Nanobody variants against a DUF5678 domain-containing protein

The starting design is a nanobody (VHH) that sits mainly against one helix of its target, a DUF5678 domain-containing protein from Chloroflexota, possibly represented here by a single domain. All structures and changes in binding are predicted, not measured.

Target: MALASIKLPQETLNDLGQMANSVGANPSELADKAIRQYLRREAEKKIAREEAVFQTQHGELLERYNSQFIAMHQGQVVDHDQDELALYLRIRKQYPSIGILIKQVTSEPEIVWHVHSPRMEND

Starting design: QLQLVESGGGLVQAGGSLRLSCTASGSLYFMGWFRQGPGKEREFVASIFWDSGKIYYVDSVKGRFTISRDNAKNTLYLQMNSLKSEDTAVYYCAADNGGYYNSGIHWGKGTRVTVSS

This is the structural model for those sequences.
């Protein structure tokens, strides 16, 4: 469902206006930036949770999906494919705006370094 | 917000070549090219998964188009050779980074490629 508008308490709107004034920013742009930062942070937390489930379930996943790519959502494998592109495109059609973990299931559970790269290169 | 800056489109004779480029901000998971021809739906052309380096092409461009990248500049290139009239389309850069799932694939504004016969 698409949101058209959101009403905020007047106290929040006043505080937003004062902060926007003090930093020379448009209040709407400041609010948009803050909301996008929050949503980005929540998506990163979700991916970290999916990764933890993957690591916990690695043995079972290896038995079922060895060498395949899997997509994890809410602690469950929701799709899989030998072809990463096919999986990615299906996942983004079905889940266009939420974080979904896509990983290849190999014999060694990975300790991934990716957790730092996205945050270090984006605000 | 993930920002994508595209360039390289234009008018070219059949058999000619063009090189498209797209620069993205931030860390990347997926980056690719899609195109939309007149009266057609947007279709996949070529892509790369950034960490693995694995590259994919749609069958109709294999052998004619080549993806490459510059990791230092966070830039994806599409070298289009032996262009045909059916390659005429608006070409869109697409990118997805792991931290920006609030809108899924992020799209550039597109760059027009016209192939005259």

Numbering runs sequentially along each chain, not by an antibody scheme. Binder residues Y29, F30, F44, F49 and Y56 cover target E84, L85 and Y88, while binder D96 hydrogen-bonds to target Y88 and forms a salt bridge with R92. All mutations are in the binder, and the starting design is the first lead.

1. G99D adds an acidic side chain where glycine makes no stable target contact. The mutation is predicted to be neutral and is not kept. The aspartate finds no lasting partner either, although the binder shifts and its Y100 settles against target G99.

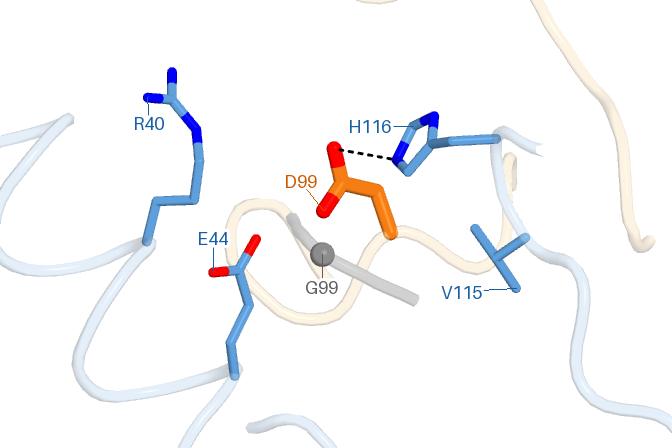
G99D with target R40, E44, V115 and H116, showing the old side chain in gray, the new in orange and target residues in blue. Dashes in these pictures mark polar contacts in a single prediction; some don't hold up in repeat predictions, and the text doesn't count them.

2. F30L replaces a ring that rests on target L85 and Y88. The design scores below the current lead. No reliable binding pose emerges, so lost aromatic packing is only a possible explanation.

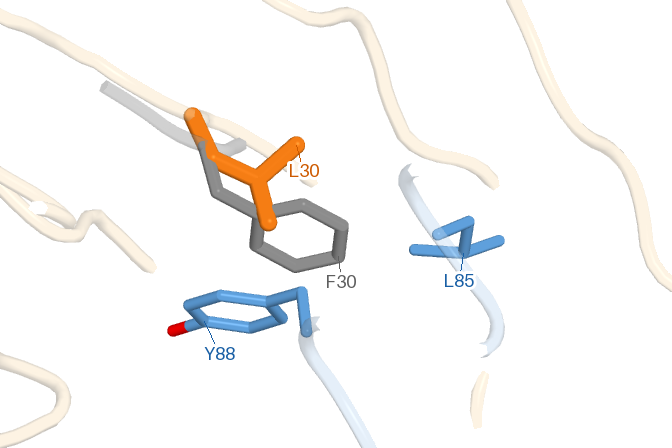
F30L with target L85 and Y88.

3. K54N exchanges a lysine with no persistent target contact for a shorter, neutral amide. The calculation strongly favors this design, which becomes the current lead. Binder N54 and S52 now hydrogen-bond to target E84, Y56 bonds to its backbone, and Y29 reaches target I102. The shorter side chain probably helps a polar network close around the glutamate.

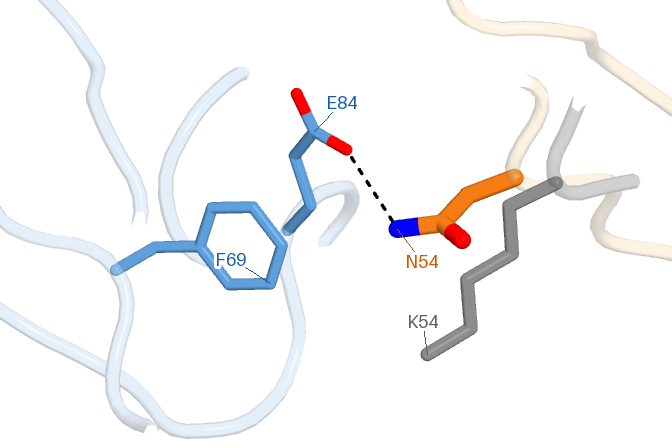
K54N with target F69 and E84.

4. Y56F removes the hydroxyl from a tyrosine that bonds to the target E84 backbone and lies against L85. It scores level with the current lead and is not kept. The bond disappears but the L85 contact remains, suggesting that the hydroxyl contributes little.

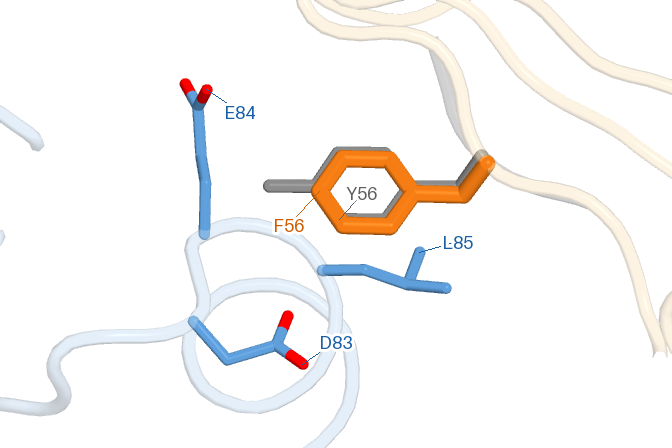
Y56F with target D83, E84 and L85.

5. F49K puts lysine in place of a ring contacting target E84, L85 and Y88. It is predicted to be strongly deleterious. The binder can no longer be placed with confidence; a flexible, charged chain is probably a poor cover for the leucine and tyrosine, despite the nearby glutamate.

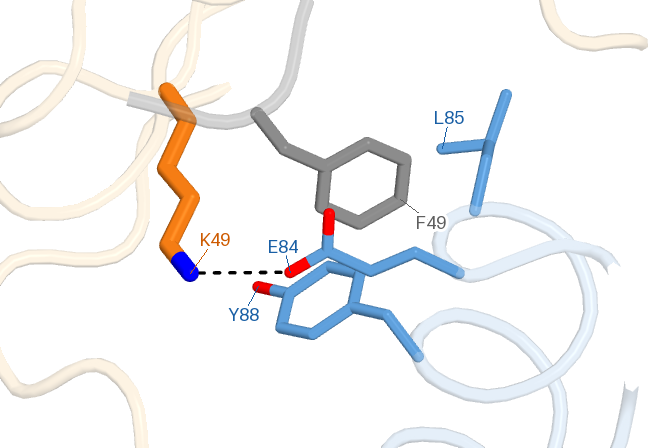
F49K with target E84, L85 and Y88.

6. S52G removes a side chain that hydrogen-bonds to target E84. The calculation disfavors it. Glycine makes no stable contact, and binder Y56 switches from the backbone of E84 to its side chain, which apparently does not compensate.

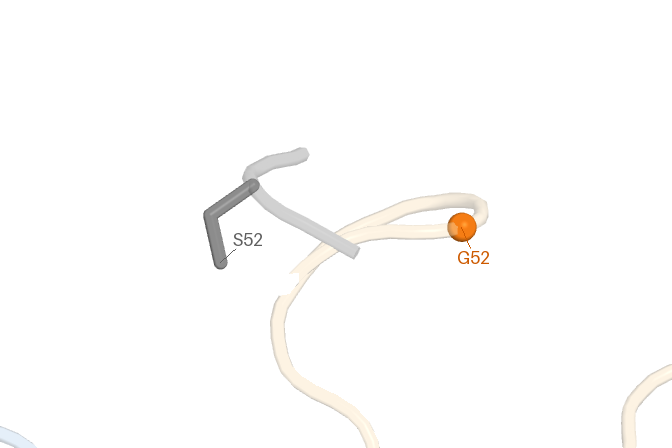
S52G, with the previous binder overlaid on the new pose.

7. G99N adds an amide where glycine now grazes target A43, I47 and G99. This design scores below the current lead. The asparagine only brushes I47, while binder Y100 gains contact with target G99. These contacts do not explain the decline.

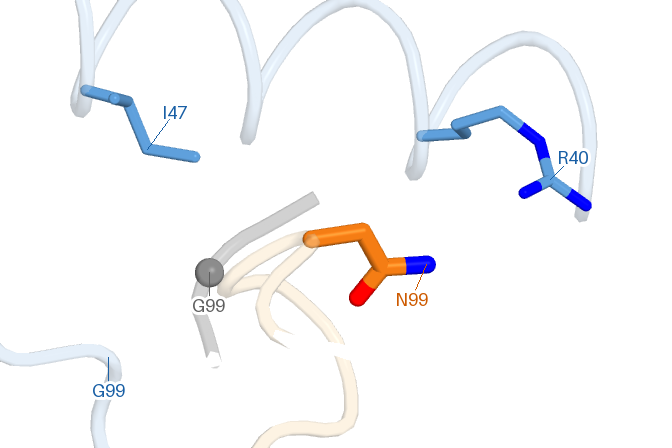
G99N with target R40, I47 and G99.

8. Y100G removes a large ring in marginal contact with target A43 and E44. The mutation is predicted to be beneficial and joins K54N in the current lead. The glycine only skims A43, but the backbone of binder G98 gains hydrogen bonds to target R92 and the I100 backbone, and binder S103 bonds to the target S97 backbone. Less bulk or greater flexibility may let the binder loop seat more closely.

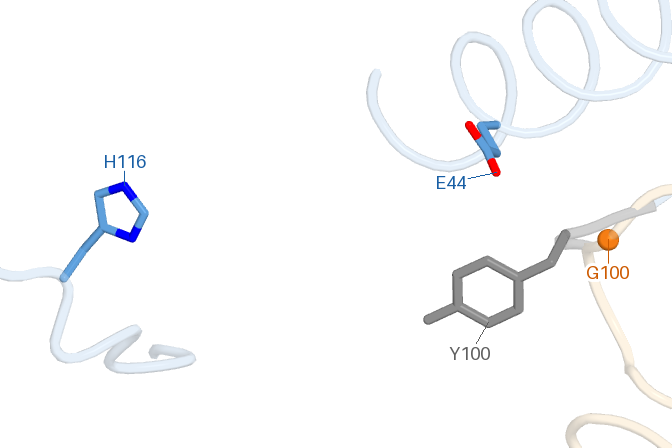
Y100G with target E44 and H116.

9. G98S adds a small polar side chain to a residue whose backbone bonds to target R92 and I100. The predicted effect is neutral, and the lead is unchanged. Both bonds persist. Binder Y101 gains packing against target R36 while binder S103 loses its bonds to the target S97–G99 backbone, changes that may cancel.

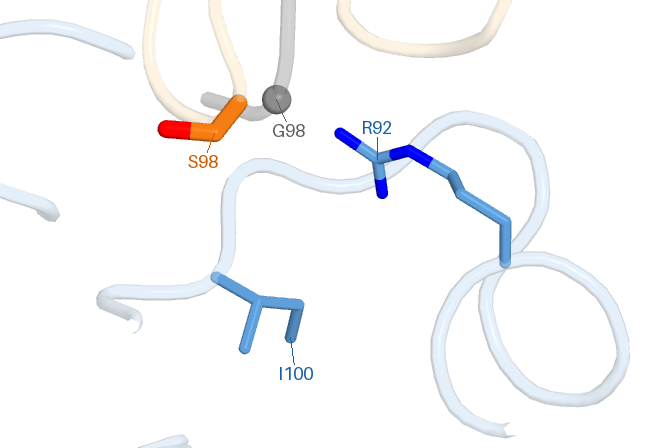
G98S with target R92 and I100.

10. G99S replaces a glycine lightly touching target A43, I47, G99 and I100. The calculation shows no clear preference, so glycine stays. Serine rests against target I47, apparently too small a gain to matter.

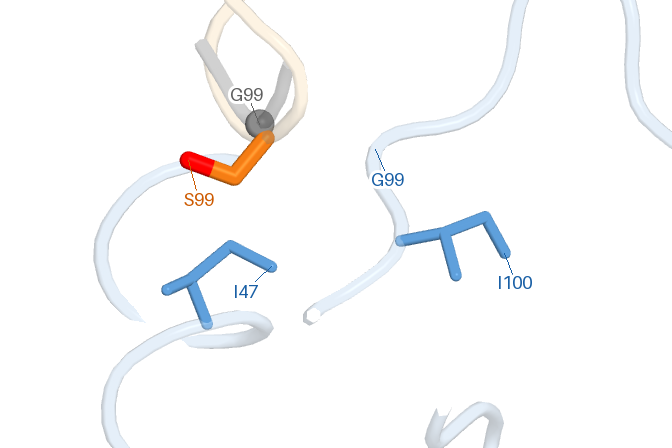
G99S with target I47, G99 and I100.

11. F49H substitutes a smaller, more polar ring for the phenylalanine on target E84, L85 and Y88. The design scores far below the current lead. Histidine touches the same residues, but the binder moves, its Y29 loses target E84 and I102, and its Y56 switches to the E84 side chain. Together with F49K, this suggests that a hydrophobic ring here holds its neighbors in position.

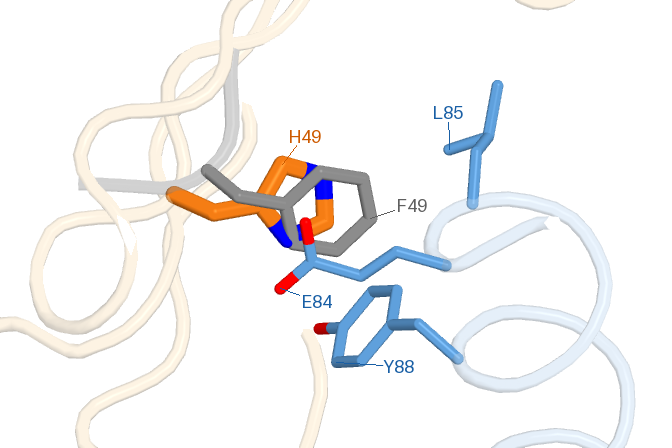
F49H with target E84, L85 and Y88.

12. G98I adds a branched hydrophobic side chain where glycine makes backbone bonds to target R92 and I100. It is favored by the calculation and is carried into the current lead. Isoleucine keeps both bonds and nestles against target Y88, I100 and I102, probably filling a hydrophobic recess. Binder Y101 gains packing on target R36, and binder S103 trades its bonds to the target backbone for one to R92.

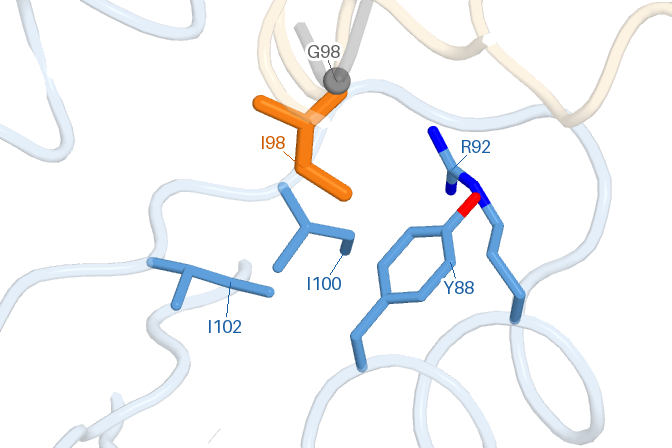
G98I with target Y88, R92, I100 and I102.

13. I98P puts proline in place of that isoleucine, with its hydrophobic packing and backbone bonds. The mutation is predicted to be highly deleterious. The pose changes, proline only grazes target I47 and I100, and binder Y101 loses its bond to target R36. Proline is rigid and lacks an amide hydrogen, which likely prevents the backbone pairing.

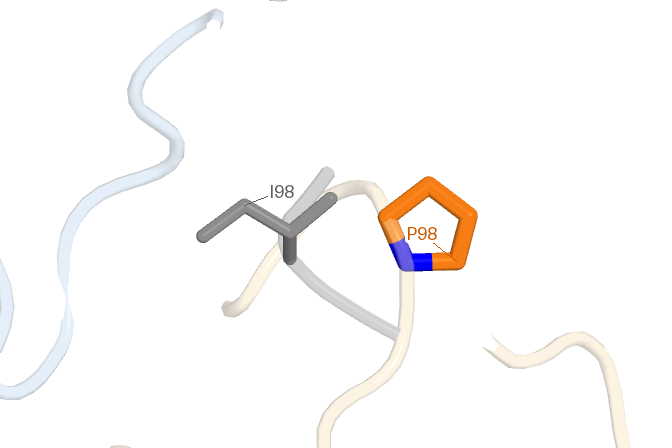
I98P, with the previous binder overlaid on the new pose.

14. I98F places an aromatic ring where isoleucine meets target Y88, I100 and I102. The calculation strongly disfavors it. The ring keeps these contacts and adds target I91 and R92, but the backbone bond to R92 is lost and the binder shifts, bringing its Y56 onto target D83. Phenylalanine may be too large for the recess, even though it touches more residues.

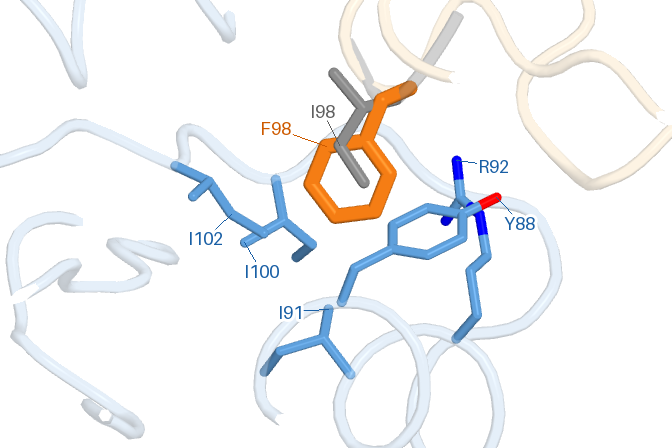
I98F with target Y88, I91, R92, I100 and I102.

15. S103A removes a hydroxyl bonded to target R92. The design scores about the same as the current lead, which stands. Alanine lies loosely beside target R92 and P96–G99. The bond seems dispensable, perhaps because binder D96 and I98 already engage the arginine.

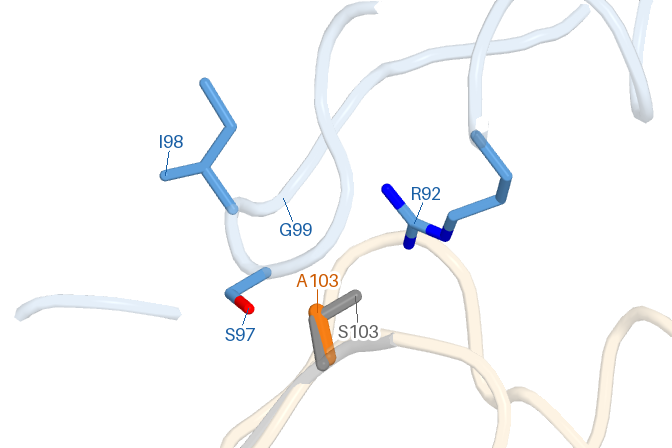
S103A with target R92, S97, I98 and G99.

16. F30L is now made in a lead whose F30 packs only against target Y88. It is predicted to be strongly deleterious. Leucine still meets Y88, but binder F44 loses target L85, binder I105 loses Y88, and binder Y56 loses its bond to the E84 backbone. The ring therefore appears to support the surrounding interface.

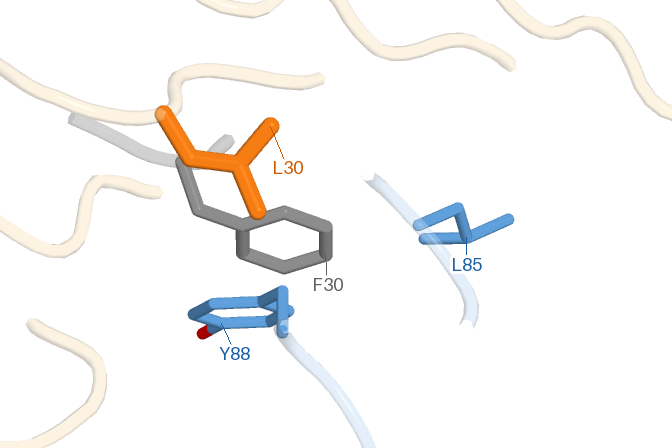
F30L with target L85 and Y88.

17. I98E introduces a carboxylate where isoleucine lies against target Y88, I100 and I102. This design scores far below the current lead. The packing and backbone bonds vanish, leaving glutamate brushing target H116, and binder Y101 slides from target R36 and L39 to A43 and E44. The cost of burying a charge probably drives the rearrangement.

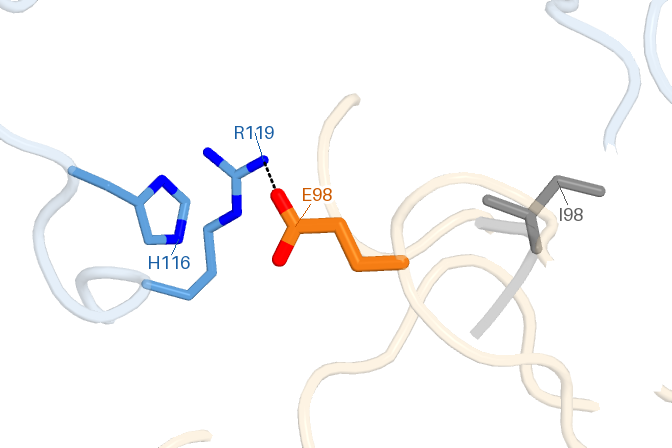
I98E with target H116 and R119, the previous binder overlaid on the new pose.

18. G100M adds a long side chain where glycine skims target A43. The calculation disfavors it. Like the original tyrosine, methionine makes only glancing contact with target A43 and E44, suggesting that bulk here constrains the loop for little return.

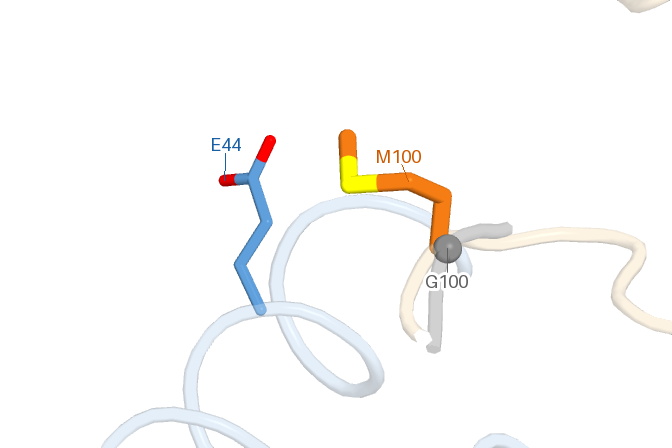
G100M with target E44.

The best design is K54N/G98I/Y100G, which scores far above the starting design and has a confidently predicted interface.

Final design: QLQLVESGGGLVQAGGSLRLSCTASGSLYFMGWFRQGPGKEREFVASIFWDSGNIYYVDSVKGRFTISRDNAKNTLYLQMNSLKSEDTAVYYCAADNIGGYNSGIHWGKGTRVTVSS

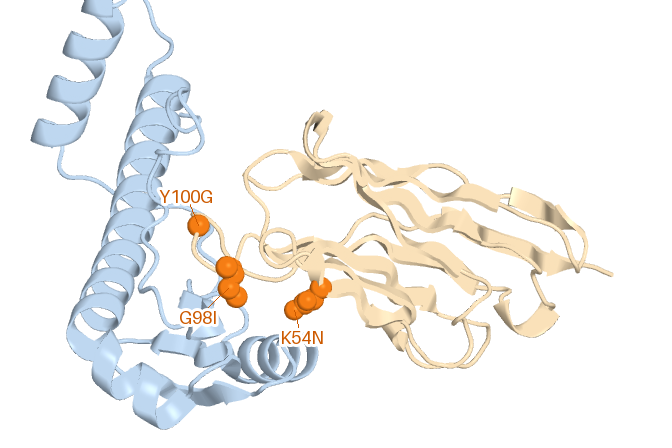
The final complex, with the target in pale blue, the binder in pale orange and K54N/G98I/Y100G as orange spheres.

The predictions favor a binder that covers target L85 and Y88 with hydrophobic rings, notably F30 and F49, and surrounds target E84 with hydrogen-bond donors, including the short S52 and N54. At binder position 98 they favor isoleucine, which fits against target Y88, I100 and I102 while preserving backbone bonds to R92 and I100. Glycine is preferred at binder position 100. The salt bridge from binder D96 to target R92 is present in both the starting and final designs but is untested, while the hydroxyls of binder Y56 and S103 appear optional.

The binder changes to avoid, by these calculations, are leucine at 30, polar or charged residues at 49, glycine at 52, proline, a large ring or an acid at 98, asparagine at 99, and bulk at 100.